Tuning a nanobody against a Brachybacterium DUF1795 protein

The target is a DUF1795 domain-containing protein from Brachybacterium, possibly one domain of a longer chain. The site is a largely helical surface, bordered by a loop and strands, where acidic residues flank a nonpolar patch.

Target sequence: MTEHEVVIPGVAEVTARVSVPATWTTELLEEPRVFVASMPSETAGPFGDNVIVSIERLGDDAPEDLEELQGLVYAQAFATVPDFYALDDRPLDVDGQEGWFRASLQTSPSGVTAINRQVFTRVGDVLITLALTSMALRDREVTELFQQVLDSLSIIVQEGEDR

Starting nanobody, numbered sequentially along the chain: QVQLQESGGGLVQAGGSLRLSCAASGSISSFNVMGWYRQAPGKLRELVAAIFRSGYIFYADSVKGRFTISRDNAKNTVYLQMNSLKAEDTAVYYCNAFSNDRPPVKPYWGQGTQVTVSS

Predicted starting complex, target first:
């Protein structure tokens, strides 16, 4: 496991640290702006398991309640996510913050059944999402990995507002 | 088991108005989220508007200021008031409802109603 710092330009008052398997490749994408860690292609087979961390500022019309935000995420998934099927949904603590856990099925572009585990938490108007997506056949192994990645997540808030 | 049925679709001139209704066969007060989706030929399905039990309302950017979602719990009905209609609003409109307070989250869908906006 190797620790990474996630800093998103435009939302730098909130940063995150997360640990992922040391053999995984990591990248900060531009569109969308997210941290991605992926299985090496030589071990992935038909689907490369991945961890995505996003940090994004919510718009003025976003729901103020985390449960409502989660409901909106479901509503969008029903429109756009192929073969979306919800498996689990419950509140949990994320690095001492109130958060929400979700697990779901989806079909990858290559036709592989994937399981997605997500955790959401919110600091002010900033949403932090941690997601692990894996091939469903790997799920038993991935449950422990998800817990390790989640346990490593820490959220750092900058105290830089002028008074 | 709740069933949803849309009505109120049809042909309307650009700039006109329509009101869609979604009648439920049972109480809608138990759903956390009810909403309207639309799909035009050759396009992905889009969430148009959603109304939450809490009173929170979402609108897609393309319909803000023109469309209004509302509900009447006594009639077990959700409405979509569509004003200032454009050709781009032409689609099949679907009603949807779900509760996300216990797994598994299961959506209920209506069969859809056609809206056609002529120039």
């Amino acid at each position: 496991m190797t620790e990474h710092e996630v800093v998103i330009p435009g939302v730098a008052e909130v940063t995150a640290r997360v640990s992922v398997p040391a053999t995984w490749t990591t990248e900060l994408l531009e569109e969308p702006r997210v941290f991605v860690a992926s299985m090496p292609s030589e071990t992935a087979g038909p689907f490369g398991d991945n961890v995505i961390v996003s940090i994004e500022r919510l718009g003025d019309d976003a729901p103020e309640d985390l449960e409502e935000l989660q409901g909106l995420v479901y509503a969008q998934a029903f429109a756009t996510v192929p073969d979306f099927y919800a498996l689990d949904d419950r509140p949990l603590d994320v690095d001492g913050q109130e958060g929400w856990f979700r697990a779901s099925l989806q079909t990858s572009p290559s036709g592989v059944t994937a399981i997605n585990r997500q955790v959401f938490t919110r600091v002010g108007d900033v949403l932090i999402t941690l997601a692990l997506t894996s091939m469903a056949l790997r799920d038993r192994e991935v449950t422990e990995l998800f817990q390790q990645v989640l346990d490593s997540l820490s959220i750092i808030v900058q105290e830089g507002e002028d008074r | 088991q709740v069933q949803l049925q849309e009505s109120g679709g049809g042909l309307v001139q650009a700039g006109g108005s329509l009101r869609l209704s979604c009648a439920a066969s049972g109480s809608i007060s138990s759903f956390n989220v009810m909403g309207w989706y639309r799909q035009a030929p050759g396009k992905l399905r889009e969430l148009v508007a959603a109304i939450f039990r809490s009173g929170y309302i979402f609108y897609a950017d393309s319909v803000k200021g023109r469309f209004t979602i509302s509900r009447d719990n006594a009639k077990n009905t959700v409405y979509l008031q569509m004003n200032s209609l454009k050709a781009e609003d032409t689609a099949v409109y679907y009603c949807n409802a779900f509760s996300n307070d216990r797994p598994p989250v299961k959506p209920y869908w209506g069969q859809g109603t056609q809206v056609t906006v002529s120039s």

All structures and binding effects here are computed, not measured. Mutations are always in the nanobody, and each design is compared with the reference, the best design so far.

The first design changes F to Y at position 52, Y to R at 56, F to H at 98 and P to F at 107. These substitutions sharply reduce predicted affinity, and no reliable complex is modelled. In the reference, CDR2 residue F52 lies against target E68, G71 and L72, while its neighbor Y56 covers target A62, P63 and E68. In CDR3, F98 and P107 both meet target F78. Making three aromatic contacts more polar may be costly, but the effects cannot be separated.

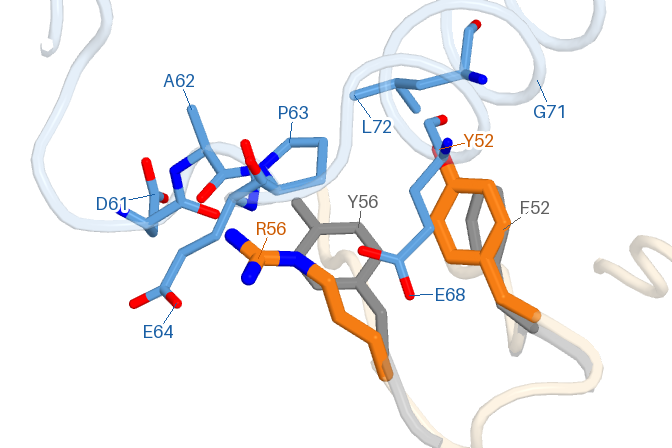
Y to R at 56 and F to Y at 52, overlaid on the reference near target P63, E68 and L72, with old side chains gray, new ones orange and target residues blue. Here and below, any dashes link polar atoms that lie close in one sampled model; a bond that most other predictions lack is treated as absent in the text.

A variant with V to E at position 33 and F to K at 58 is built from the reference. It is predicted to be much the weaker binder, with no dependable placement. V33 only grazes target G71, and F58 rests on target L72. Both mutations bring charge to nonpolar surface, where shedding water is probably expensive.

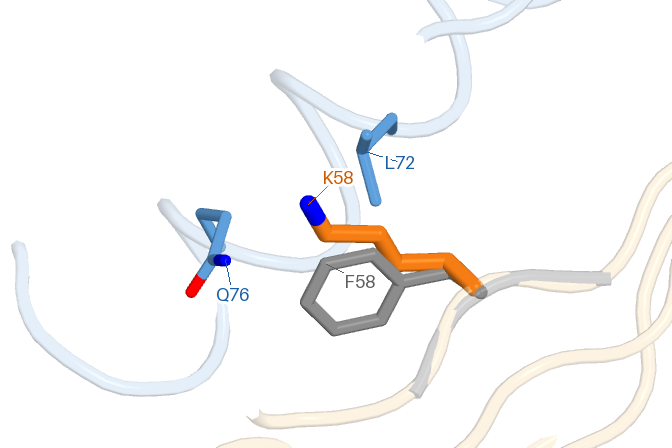
F to K at 58, overlaid on the reference near target L72 and Q76.

Here F to I at position 52 and S to D at 54 are examined. Predicted binding is greatly diminished, and the pose is uncertain. Isoleucine lacks the flat face that F52 presents to the helix. S54 hydrogen-bonds to target E68, which an aspartate would likely repel.

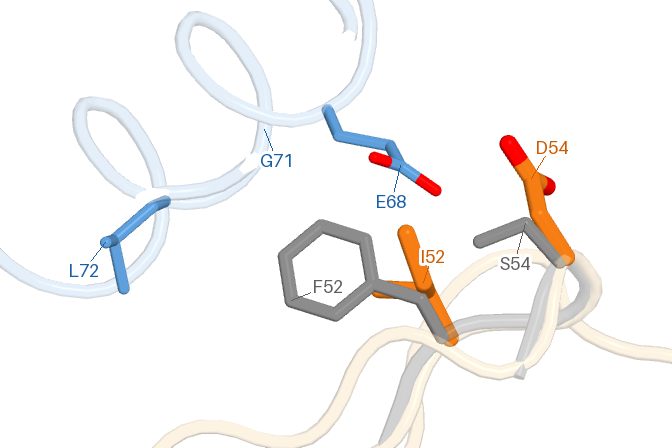
F to I at 52 and S to D at 54, overlaid on the reference near target E68, G71 and L72.

Pairing F to K at position 58 with V to L at 105 is strongly unfavorable in the prediction, again without a trustworthy complex. V105 in CDR3 contacts target Y74 and A86, and leucine preserves its nonpolar character. Suspicion therefore falls on the recurring lysine, which removes the ring from target L72.

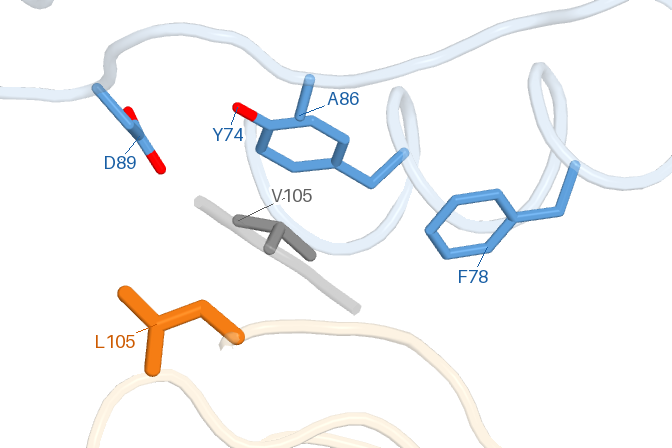
V to L at 105, overlaid on the reference near target Y74 and A86.

Against the target, S to K at position 54 with F to W at 98 makes for a better predicted binder. Where serine hydrogen-bonded to target E68, lysine packs against it and forms salt bridges with target D65 and E67. W98 retains target Y74 and F78 and trades A75 for G71. Nanobody N32 gains a hydrogen bond to target E67, and the backbones of G55 and Y56 bond to target E68. Charge complementarity is a plausible cause, though neither mutation is isolated. This design becomes the reference.

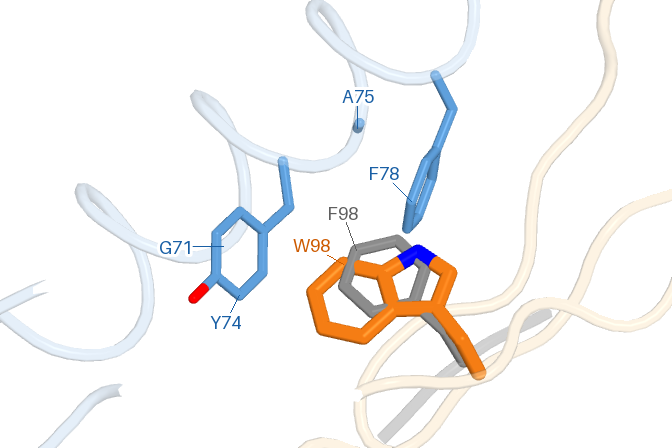
F to W at 98, with target G71, Y74, A75 and F78.

Scoring of F to L at position 52, Y to R at 56, V to K at 105 and P to I at 107 places the predicted binding far below the reference. No convincing pose emerges. Besides its packing, Y56 hydrogen-bonds to the backbone of target D61. Arginine suits the local charge but probably cannot replace that fit, and the ring at 52 is removed too.

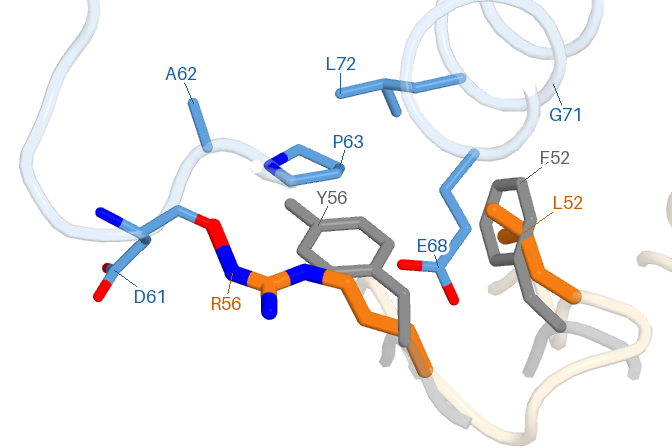
Y to R at 56 and F to L at 52, near target D61, P63, E68 and L72.

The substitutions G to R at position 55 and W to L at 98 reduce predicted affinity. The G55 backbone bonds to target E68, whereas arginine hardly reaches that residue. L98 contacts target Y74, A75 and F78 but leaves G71, and nanobody N100 loses a hydrogen bond to target D89. Positive charge apparently needs the right placement, although the smaller side chain at 98 may also matter.

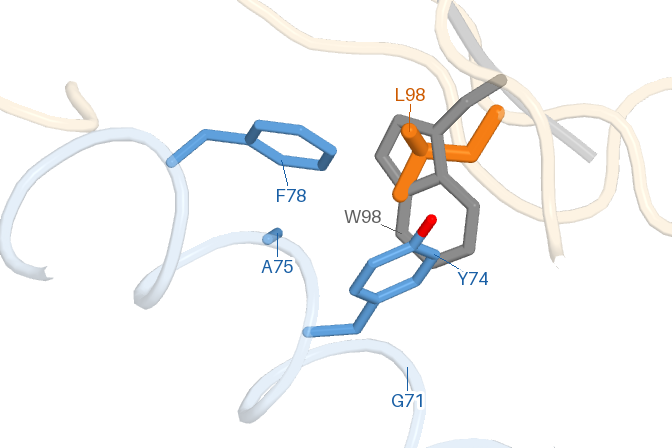
W to L at 98, with target G71, Y74, A75 and F78.

The next variant carries N to E at position 32, Y to L at 56, P to E at 103 and P to V at 107. It is a far weaker binder in the model, which cannot place it reliably. N32 in CDR1 bonds to target E67, and P103 skirts target D88 and D89, so both glutamates risk repulsion. Leucine also lacks the hydroxyl and ring of Y56.

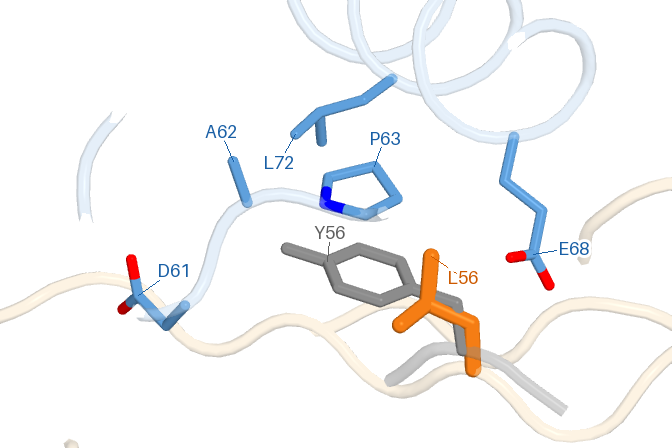
Y to L at 56, overlaid on the reference near target D61, A62, P63 and E68.

Here K to S at position 54 and V to I at 105 are tested. Predicted binding is diminished. Serine recovers its hydrogen bond to target E68, but the salt bridges disappear, as do the bonds gained at nanobody positions 32, 55 and 56. I105 still contacts target Y74 and A86 but loses a backbone bond to A86. The result supports a role for K54 without proving it.

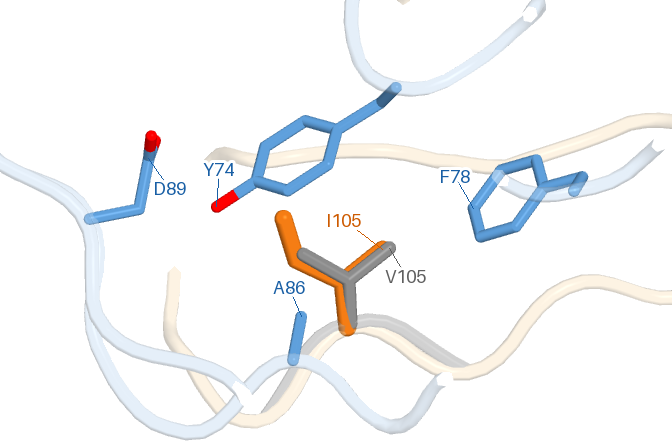
V to I at 105, with target Y74, F78, A86 and D89.

Combining V to S at position 105 with K to T at 106 is computed to be favorable. Serine gives up valine's contacts with target A86, instead bonding through its backbone to target Y74 and D89 and through its side chain to D89. Position 106 has no persistent contact before or after. The new polar bonds may outweigh the losses, which include W98 leaving target F78. Both mutations enter the reference.

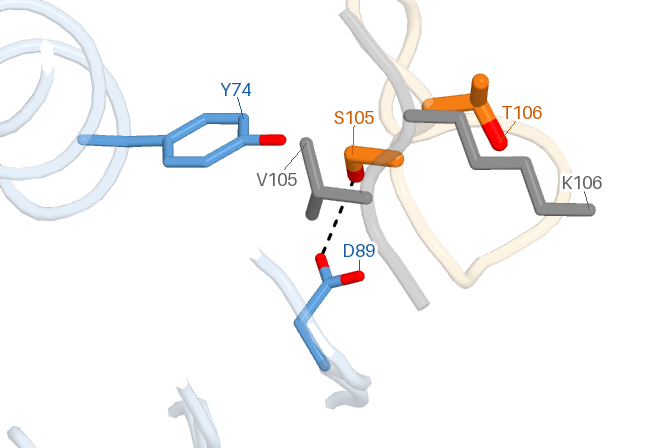
V to S at 105 and K to T at 106, with the earlier binder overlaid, near target Y74 and D89.

Against the target, F to H at position 52 with F to I at 58 makes for a much worse predicted binder, lacking a credible pose. Both phenylalanines contact target L72. A smaller polar ring and a branched chain probably cover it less well.

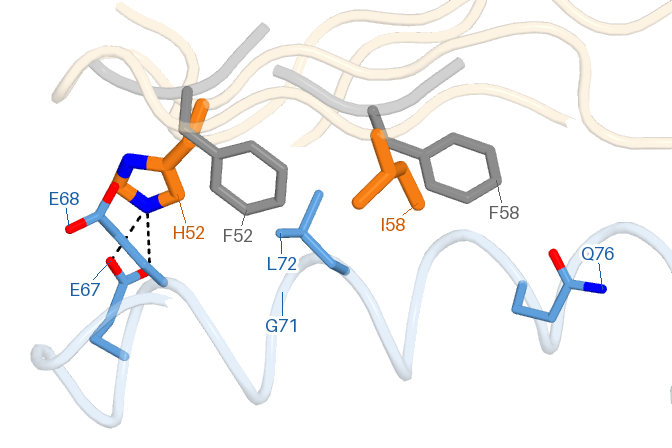
F to H at 52 and F to I at 58, near target E68, G71 and L72.

Scoring of F to L at position 52 with W to Y at 98 puts predicted binding far below the reference. L52 keeps target E68 and G71 but loses L72. Y98 holds target Y74 but shifts from G71 toward A86 and D89, hydrogen-bonding to the latter. That bond seemingly cannot repay the lost coverage of the helix.

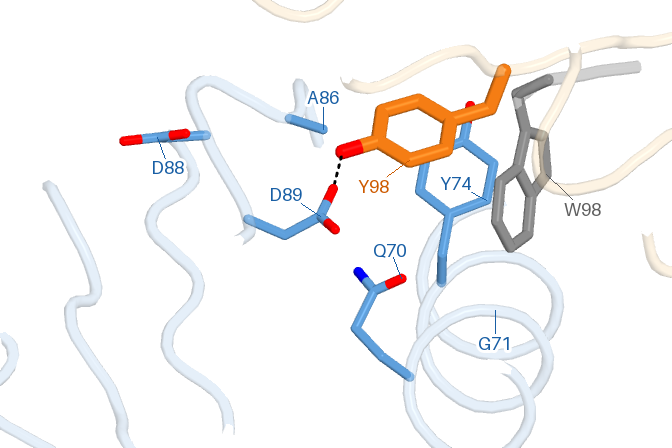
W to Y at 98, with target G71, Y74, A86 and D89.

The substitutions R to N at position 53, Y to I at 56, P to F at 103 and S to E at 105 greatly reduce predicted affinity and leave the pose unresolved. They remove a positive charge near target E67, the tyrosine on the target's loop, a proline against target D89 and R90, and the serine bonded to D89. Any of these could contribute.

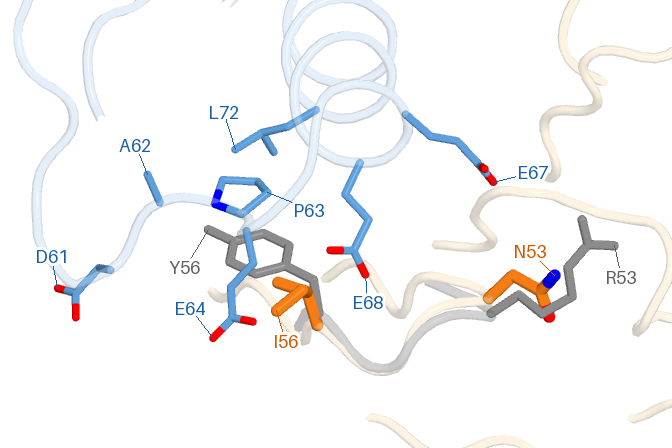
Y to I at 56 and R to N at 53, overlaid on the reference near target P63, E67 and E68.

A variant with W to F at position 98, D to T at 101, S to D at 105 and P to A at 107 is built next. It is predicted to be the stronger binder. F98 adds target A75 and F78 to the G71 and Y74 that tryptophan covered. T101 packs against target E67, where aspartate made no stable contact and may have been repelled. A107 only brushes target F78, and D105 exchanges serine's hydrogen bonds for a like-charge approach to target D89, so their contacts do not explain the gain. All four are carried forward.

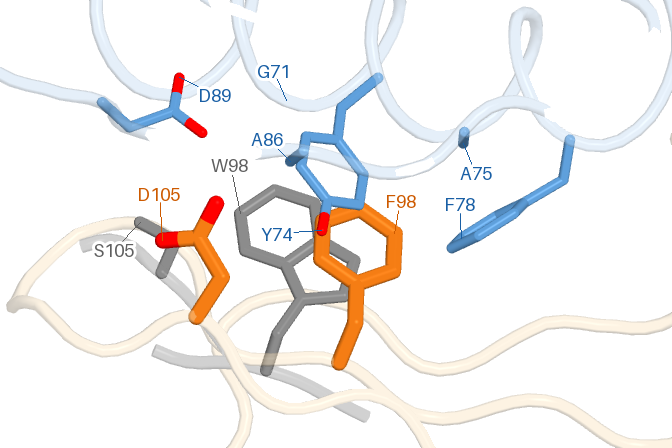
W to F at 98 and S to D at 105, with target G71, Y74, A75, F78 and D89.

Here F to W at position 98 and D to I at 105 are examined. Predicted binding is greatly diminished. I105 removes the like-charge pair and reaches target Y74 and A86, but W98 loses target A75. Nanobody N100 releases target Q70 and Y74, and T101 releases E67. A rearranged CDR3 may be responsible, though the contacts hardly explain so large a drop.

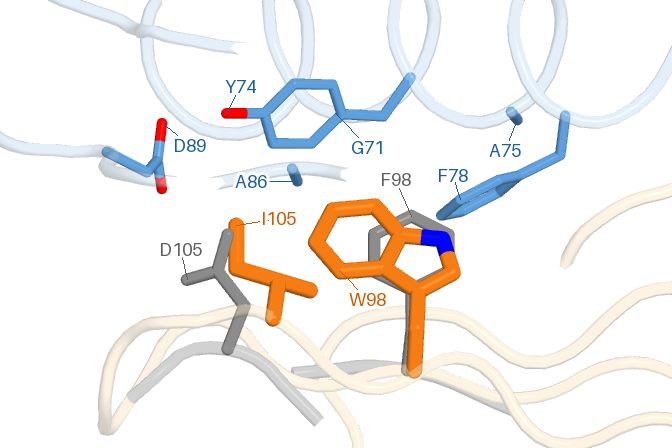
F to W at 98 and D to I at 105, with target Y74, A75, A86 and D89.

The standing reference is thus the best design, with a confidently modelled interface and predicted binding far better than the start. It differs by K54, T101, D105, T106 and A107, with position 98 back to phenylalanine.

Final sequence: QVQLQESGGGLVQAGGSLRLSCAASGSISSFNVMGWYRQAPGKLRELVAAIFRKGYIFYADSVKGRFTISRDNAKNTVYLQMNSLKAEDTAVYYCNAFSNTRPPDTAYWGQGTQVTVSS

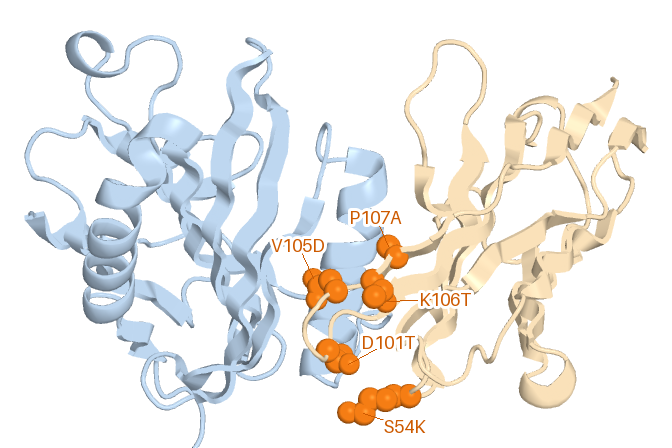
The final complex, with the target pale blue, the nanobody pale orange and changed side chains as orange spheres.

The predictions favor an aromatic core on the nanobody: F52 and F58 over target L72, Y56 against the D61 to P63 loop, and F98 across target G71, Y74, A75 and F78. Tryptophan at 98 appears in both improved and weakened designs. Framework residues Y37, R45, L47 and W109, never varied, engage the target from A75 to A79. At the acidic edge, the predictions favor K54 and R53 facing target D65 and E67, glycine at 55 and neutral threonine at 101. Small polar residues at 105 accompany gains, while larger ones accompany losses. The changes to avoid are replacing the aromatics at 52, 56 or 58, placing charge on the nonpolar patch, and adding acids near target E67 and E68. Because every mutation came with others, these preferences remain inferences.